# Swap by swap: a minibinder for a phosphate transporter's binding protein

The target was a phosphate ABC transporter substrate-binding protein from Gammaproteobacteria.

Target sequence: MKKLLTLMAATFISFNAAAGMVVIGNSAGVDALTNADVKKLFMGKSNQLGNGSKAQIIELVDGAAGRIAFHEVATGRSESQLQSVWARLVFTGKAEAPVQVADYSAVINQVATNANAIGYVDEAALTGDVKVLLKY

Starting minibinder sequence: DIKKIEKKIDKLIEEAEKLIKKLEKSPKFRKEVKHAKKVLSVFKRYYRTDPNEEELEEIKDMLKKLIKKLKKLEKELKNS

Folding the sequences together gives this model.
Amino acid sequence: MKKLLTLMAATFISFNAAAGMVVIGNSAGVDALTNADVKKLFMGKSNQLGNGSKAQIIELVDGAAGRIAFHEVATGRSESQLQSVWARLVFTGKAEAPVQVADYSAVINQVATNANAIGYVDEAALTGDVKVLLKY
Amino acid sequence: DIKKIEKKIDKLIEEAEKLIKKLEKSPKFRKEVKHAKKVLSVFKRYYRTDPNEEELEEIKDMLKKLIKKLKKLEKELKNS
């Protein structure tokens, strides 16, 4: 028996951890959101957190890798599709555009200081200041 | 032709910016001007996503509607 082949197979534990994306919220806010809830909120189809409060959506800036990765799993929308949706909502006055921040640290800060804020980060960026609402 | 549509969009954005700047000088339509600035901002972001031809036509048409609204406000300002 060739132990070399067995060793090569063992080294093929390929880590397909493409994105440990999590949706986060304020520690004083809601405890969890469903996949459907998150999709509706980040598409502007709802602004309701489910606890009677209006959500404040926190996004990374346009073109950020984390923004693209998040929407791939959360909404299934490309950058142009997202901008189309929000442009129409804003034009008709049905919603206000999300707050945009530069990085995950800024997302955490916004969420930690605003009871109704929700955002997303890579799981590796989590701190104890915020609550995980959904894990992908 | 994508380049032709893009040139039209560039001109419409410039025209919208000029109208907004003119209307900002008066407090009469402060709320409407604030909304128009938000609308222009989101369409400029959409435009930067390298949209396909159908999406570019949508941006063009919506910018035309915005300009029509702004010109109406400009006319009302002159008549007040």

All structures and binding effects described here were predicted by computer, and none was measured in an experiment.

## Candidate 1: Thr49Ile

The first swap put isoleucine in place of Thr49, in a binder loop. The starting design had no reliable placement on the target, so the threonine had no known partners. With this swap, predicted binding went down.

The variant could not be placed either, leaving no contacts to explain the drop. The starting design remained the running best.

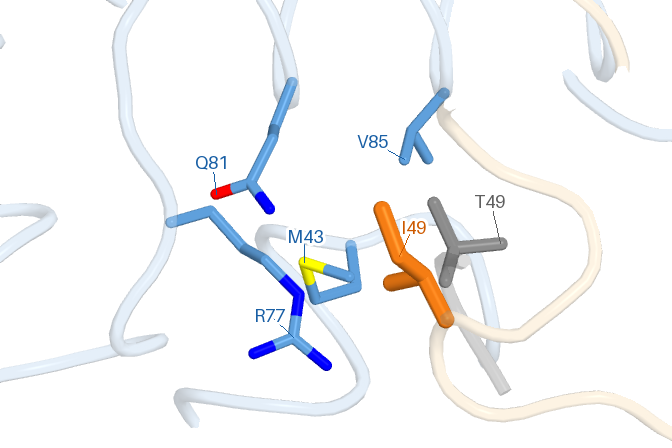
Thr49Ile, with the old binder laid onto the new pose, showing the old side chain in gray, the new one in orange, and target residues Met43, Arg77, Gln81 and Val85 in blue. Throughout, dashed lines are the polar contacts of just the one model drawn; the text follows the consensus of the predictions, so the two can differ.

## Candidate 2: Lys38Leu

Lys38, in the binder's second helix and also without assignable contacts, became leucine. The swap seemed to hurt modelled binding.

Trading a positive charge for a hydrophobic group produced no dependable complex, so the cause stayed unclear. The lysine was kept.

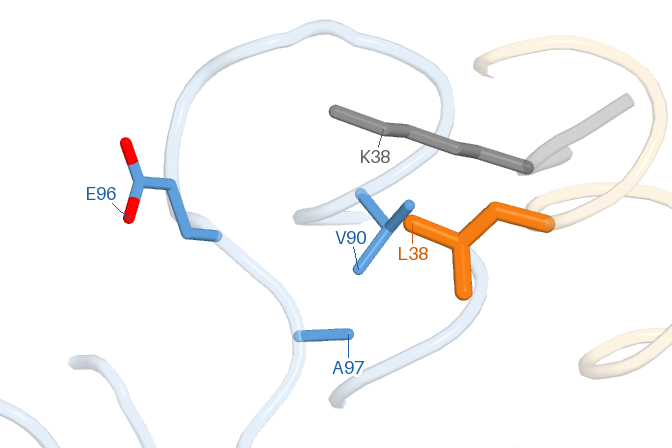
Lys38Leu beside target residues Val90, Glu96 and Ala97.

## Candidate 3: Arg45Val

Further along that helix, the binder's Arg45, with no established partner, became valine. As a result, predicted affinity decreased.

Again there was no trustworthy interface to inspect. Valine suits helices less well than arginine does, which may have contributed. The swap was dropped.

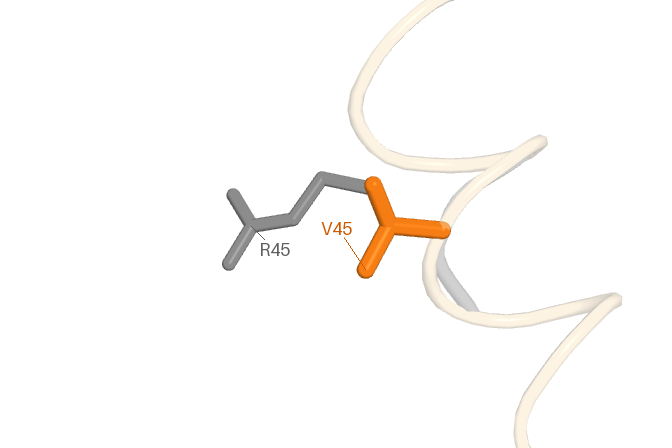
Arg45Val, with the old binder laid onto the new pose and no target residue near enough to draw.

## Candidate 4: Glu55Gln

Glu55, in the third helix of the still unplaced binder, became glutamine. Predicted binding after this swap was far stronger.

The binder now settled against a target helix, with its Gln55 hydrogen-bonded to the target's Ser80. Glutamine is about the size of glutamate, but it is neutral and can donate hydrogen bonds as well as accept them. It probably suited this polar spot because an amide costs less to shield from water than a charge. This candidate became the running best.

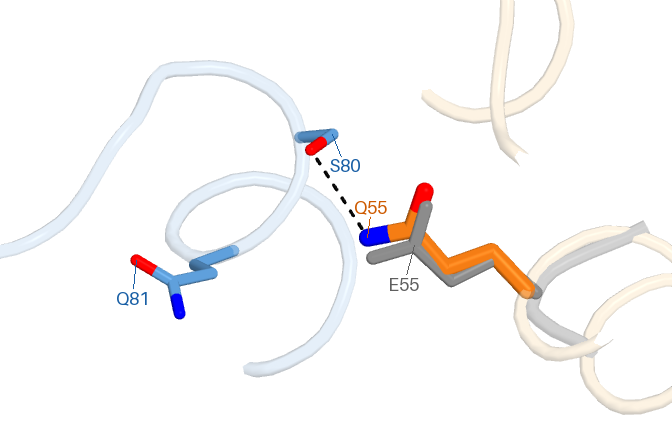
Glu55Gln beside target residues Ser80 and Gln81.

## Candidate 5: Glu58Gln, Met62Leu and Lys65Tyr

These swaps all fell in the binder's third helix. Glu58 had formed a hydrogen bond with target Ser84 and a salt bridge with target Arg88. Binder Met62 had rested on target Ala87 and Arg88, and binder Lys65 on target Phe91. The variant's modelled grip loosened sharply.

No reliable complex remained. Neutralizing the partner of target Arg88 was a plausible cause, though either of the other swaps could have spoiled the fit. None was kept.

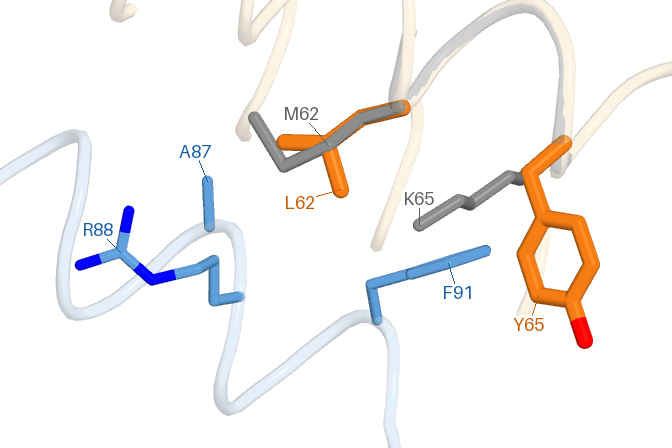
Lys65Tyr and Met62Leu, laid onto the earlier design's pose, with target residues Ala87, Arg88 and Phe91.

## Candidate 6: Glu58Lys, Leu66Met and Lys69Arg

Here the binder's Glu58, partner of target Ser84 and Arg88, became lysine. Its Leu66 and Lys69, which both lay against target Phe91, became methionine and arginine. Once these swaps were made, computed binding went down steeply.

The binder lost its defined position. A lysine facing target Arg88 would turn attraction into repulsion, but its effect could not be separated from the two milder swaps. The running best stood.

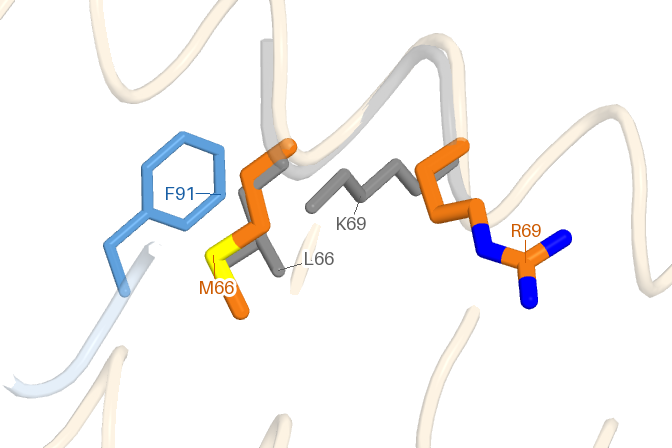
Lys69Arg and Leu66Met, laid onto the earlier design's pose, with target Phe91.

## Candidate 7: Val42Ala

Val42, in the binder's second helix, had sat against target Ala87 and Val90. Trimming it to alanine seemed to help predicted binding greatly.

Alanine touched the same residues, while contacts shifted elsewhere. Binder Lys38 gained a salt bridge to target Glu96, and binder Met62 left target Ala87 and picked up target Phe91. The smaller side chain probably let the helices seat more comfortably, and alanine's preference for helices may also have helped. Ala42 joined Gln55 in the running best.

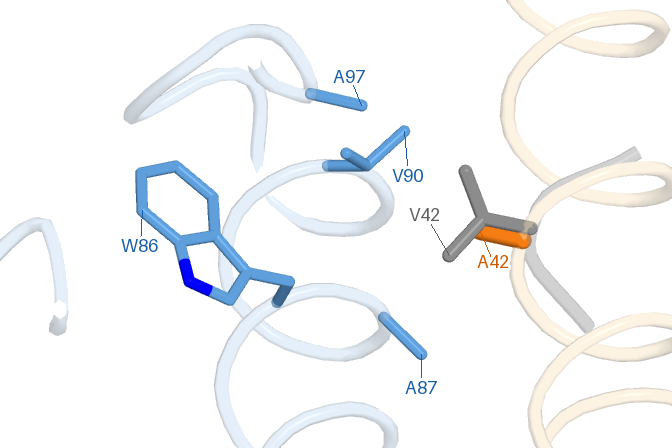
Val42Ala among target residues Trp86, Ala87, Val90 and Ala97.

## Candidate 8: Glu58Leu

This candidate changed only the binder's Glu58, replacing the partner of target Ser84 and Arg88 with leucine. As a result, expected affinity decreased a great deal.

The variant had no convincing docked position. Leucine can form neither a salt bridge nor a side-chain hydrogen bond, which suggested that those interactions mattered. That reading also fitted the earlier candidates carrying glutamine or lysine here. Glutamate stayed.

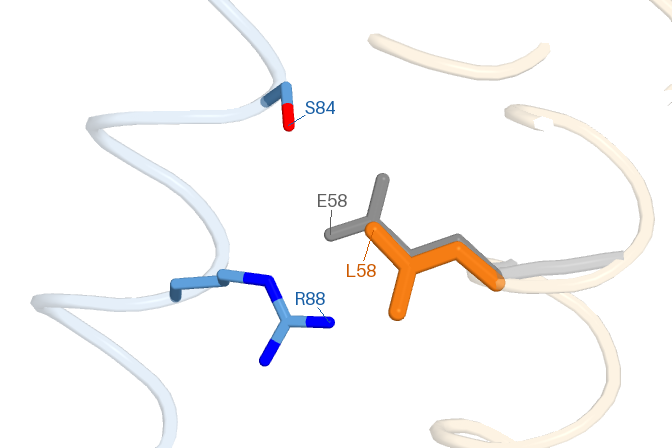
Glu58Leu, laid onto the earlier design's pose, with target residues Ser84 and Arg88.

## Candidate 9: Ala42Phe

The binder's Ala42, tucked against target Ala87 and Val90, became phenylalanine. Modelled binding after the swap was much weaker.

The ring kept those neighbors and also reached target Trp86 and Ala97. Meanwhile, binder Tyr46 lost its hydrogen bond to target Ser84, and binder Arg45 no longer sat near the like-charged target Arg67. Neither the added contact nor the eased repulsion was enough, probably because the bulk disturbed the seating of the helix. Alanine, which had also outdone valine, was retained.

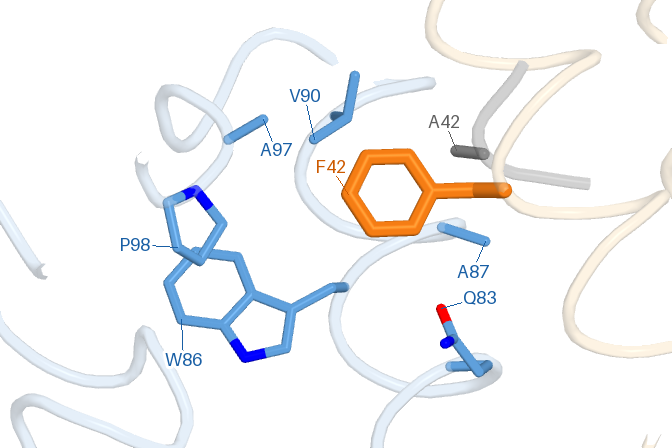
Ala42Phe among target residues Gln83, Trp86, Ala87, Val90, Ala97 and Pro98.

## Candidate 10: Glu54Ala

Glu54, in the binder's third helix, had made no lasting contact with the target. With alanine there, the predicted grip neither tightened nor loosened appreciably.

Alanine found no steady partner either, so this position apparently contributed little to the interface despite adjoining binder Gln55. The swap was not carried forward.

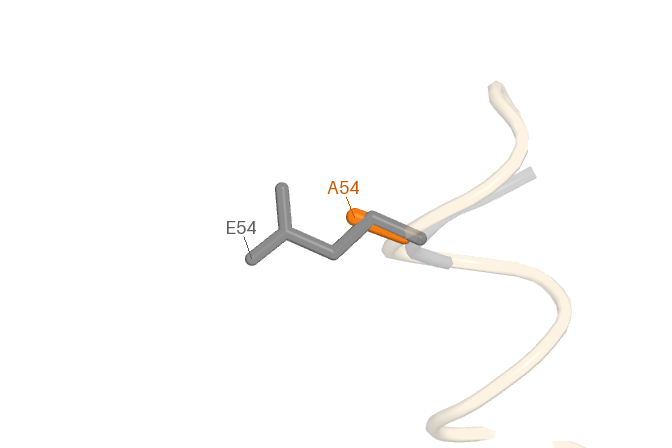
Glu54Ala, with no target residue near enough to draw.

## Candidate 11: Val39Phe

Val39, in the binder's second helix, had nestled against target Val90 and Phe91. When it became phenylalanine, predicted binding went far down.

The complex could no longer be modelled with confidence. Both side chains are hydrophobic, so the likely problem was shape: a large ring may not fit a space that suited valine. The running best was unchanged.

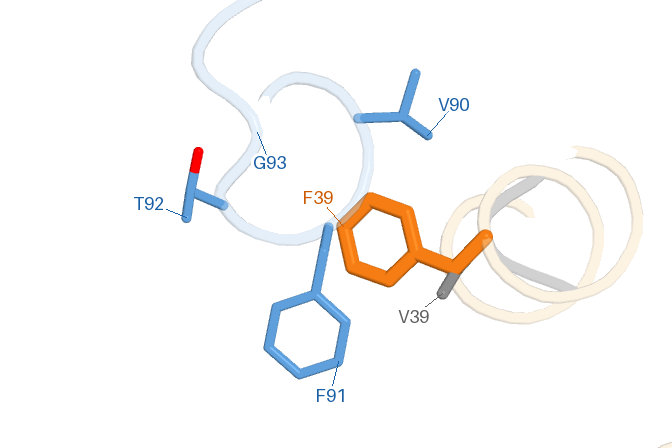
Val39Phe, laid onto the earlier design's pose, with target residues Val90, Phe91, Thr92 and Gly93.

## Candidate 12: Leu66Asn

Leu66, in the binder's third helix, only grazed target Phe91 in the running best. Changing it to asparagine seemed to hurt computed binding badly.

No dependable placement survived, which so slight a contact did not explain. Leucine may have helped hold the binder's own helices together, a job poorly suited to a polar residue with little taste for helices. It was kept.

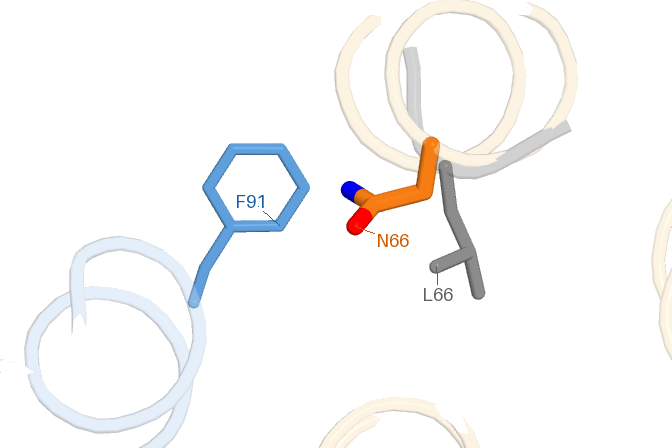
Leu66Asn, laid onto the earlier design's pose, with target Phe91.

## Candidate 13: Phe43Gln

Phe43, in the binder's second helix, had pressed against target Ala87 and Phe91. As a result of its swap to glutamine, predicted affinity decreased sharply.

The binder's position became uncertain. A flexible polar amide was probably a poor substitute for an aromatic ring on this hydrophobic patch, and the swap was discarded.

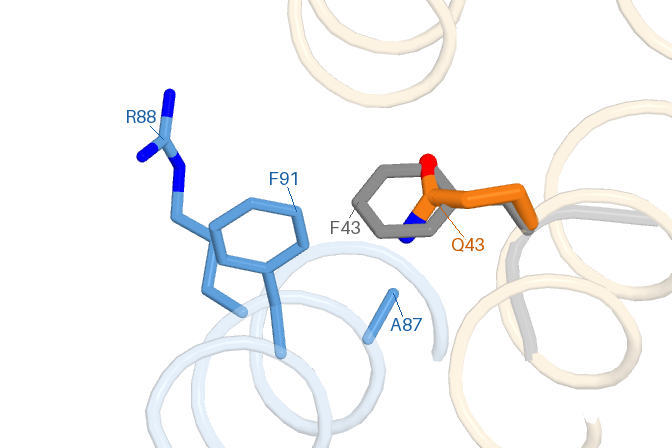
Phe43Gln, laid onto the earlier design's pose, with target residues Ala87, Arg88 and Phe91.

## Candidate 14: Lys38Tyr, Arg45Gln and Glu58Lys

Binder Lys38 had paired with target Glu96. Binder Arg45 had formed a salt bridge with target Asp62 while lying against target Gln83 and near target Arg67. Binder Glu58 had engaged target Ser84 and Arg88. Expected binding after all three swaps was far weaker.

No credible complex emerged. Each swap removed a charge that had complemented the target, so the loss was plausibly electrostatic, but no single swap could be blamed. All were dropped.

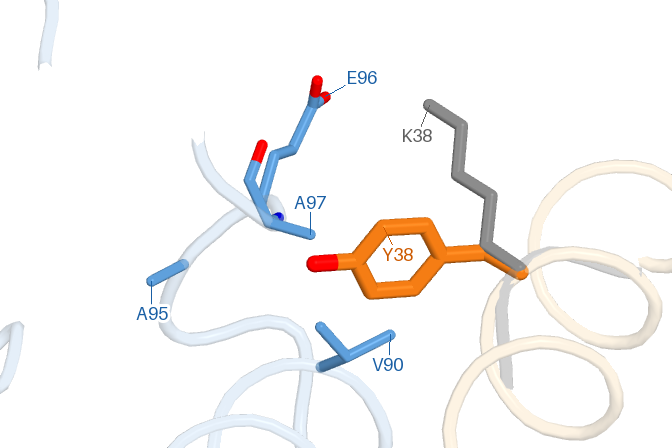
Lys38Tyr, laid onto the earlier design's pose, with target residues Val90, Ala95, Glu96 and Ala97.

## Candidate 15: Arg45Glu

The binder's Arg45 had touched target Gln83, with both the negative target Asp62 and the positive target Arg67 close by. With glutamate in its place, the modelled grip loosened drastically.

The variant could not be placed reliably. Although glutamate might have attracted target Arg67, the result suggested that pairing with target Asp62, perhaps aided by arginine's long reach, mattered more. Arginine stayed.

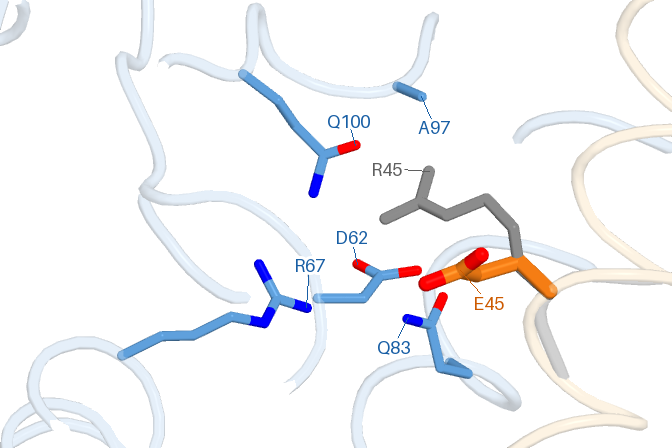
Arg45Glu, laid onto the earlier design's pose, with target residues Asp62, Arg67, Gln83, Ala97 and Gln100.

## Candidate 16: Lys4Glu, Thr49Ser and Lys65Glu

Lys4, in the binder's first helix, had no persistent target contact. Its loop residue Thr49 had rested on target Glu79, Ser80 and Gln83, and its Lys65 on target Phe91. With these swaps made, predicted binding went up.

Binder Ser49 and Glu65 kept their predecessors' contacts, and binder Glu4 still had none. The new feature was binder Tyr46 reaching target Ala87. A smaller loop residue may have allowed a closer approach, or the added negative charge may have suited a site bearing arginines. No swap was tested alone, and all three entered the running best.

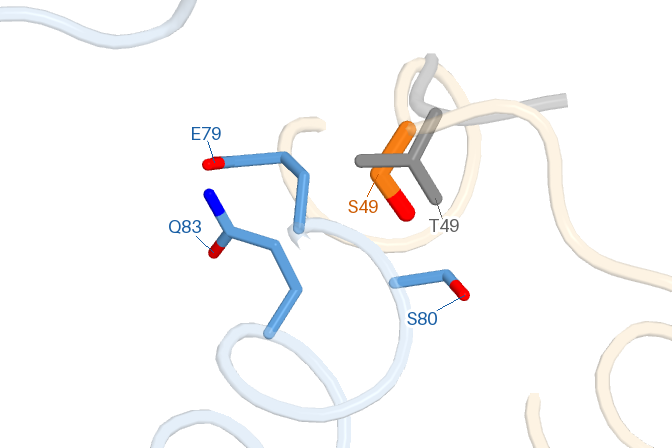
Thr49Ser beside target residues Glu79, Ser80 and Gln83.

## Candidate 17: Tyr46Phe

Tyr46, in the binder's second helix, had lain across target Gln83, Ser84 and Ala87 and hydrogen-bonded to that serine. Swapping it for phenylalanine seemed to matter little for modelled binding.

The ring kept its packing while the hydrogen bond disappeared, suggesting that the hydroxyl offered little net benefit. The running best retained tyrosine.

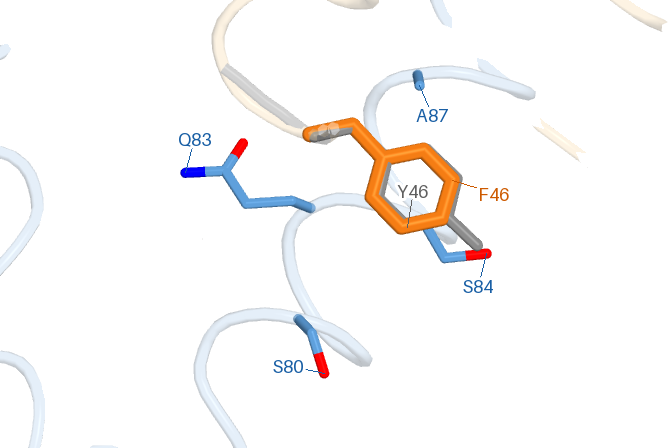
Tyr46Phe beside target residues Ser80, Gln83, Ser84 and Ala87.

## Candidate 18: Tyr46Asn

The same binder tyrosine, spanning target Gln83, Ser84 and Ala87, next became asparagine. As a result, computed affinity decreased greatly.

The binder no longer had a well-defined position. Asparagine can form hydrogen bonds but cannot cover the same surface, so the contrast with phenylalanine pointed to the ring as the useful part. The swap was rejected.

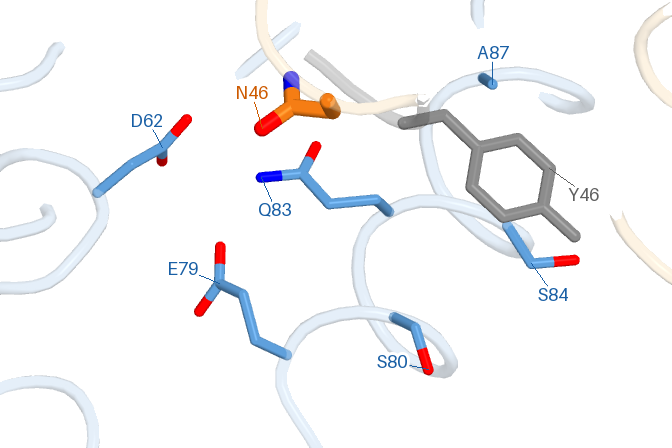
Tyr46Asn, laid onto the earlier design's pose, with target residues Asp62, Glu79, Ser80, Gln83, Ser84 and Ala87.

## What this target wants from a binder

The best design overall was candidate 16, carrying Lys4Glu, Val42Ala, Thr49Ser, Glu55Gln and Lys65Glu. It was predicted to bind far better than the starting design, through a confidently modelled interface.

Final sequence: DIKEIEKKIDKLIEEAEKLIKKLEKSPKFRKEVKHAKKVLSAFKRYYRSDPNEEQLEEIKDMLKELIKKLKKLEKELKNS

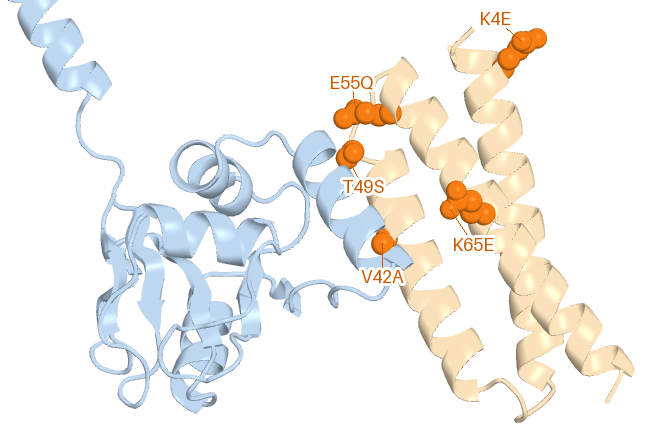
The final complex, with the target in pale blue, the binder in pale orange, and side chains that differ from the start as orange spheres.

The predictions favored a closely fitted hydrophobic center over target Ala87, Val90 and Phe91. The binder supplied it with a compact Val39, a very small Ala42 and an aromatic Phe43, supported by Met62. Binder position 46 called for a ring, with or without a hydroxyl.

Around that center, they favored matched polar partners: neutral binder Gln55 for target Ser80, negative binder Glu58 for target Ser84 and Arg88, and positive binder Arg45 for target Asp62. The binder's Ser49 and Glu65 also touched the target, and its His35 hydrogen-bonded to the backbone of target Val90, though their individual contributions were not isolated.

On the binder, the predictions argued against bulky rings at positions 39 and 42, polar amides at 43, 46 and 66, and removing or reversing the charges at 45 and 58. The largest predicted gains came from two modest changes: neutralizing position 55 and shrinking position 42.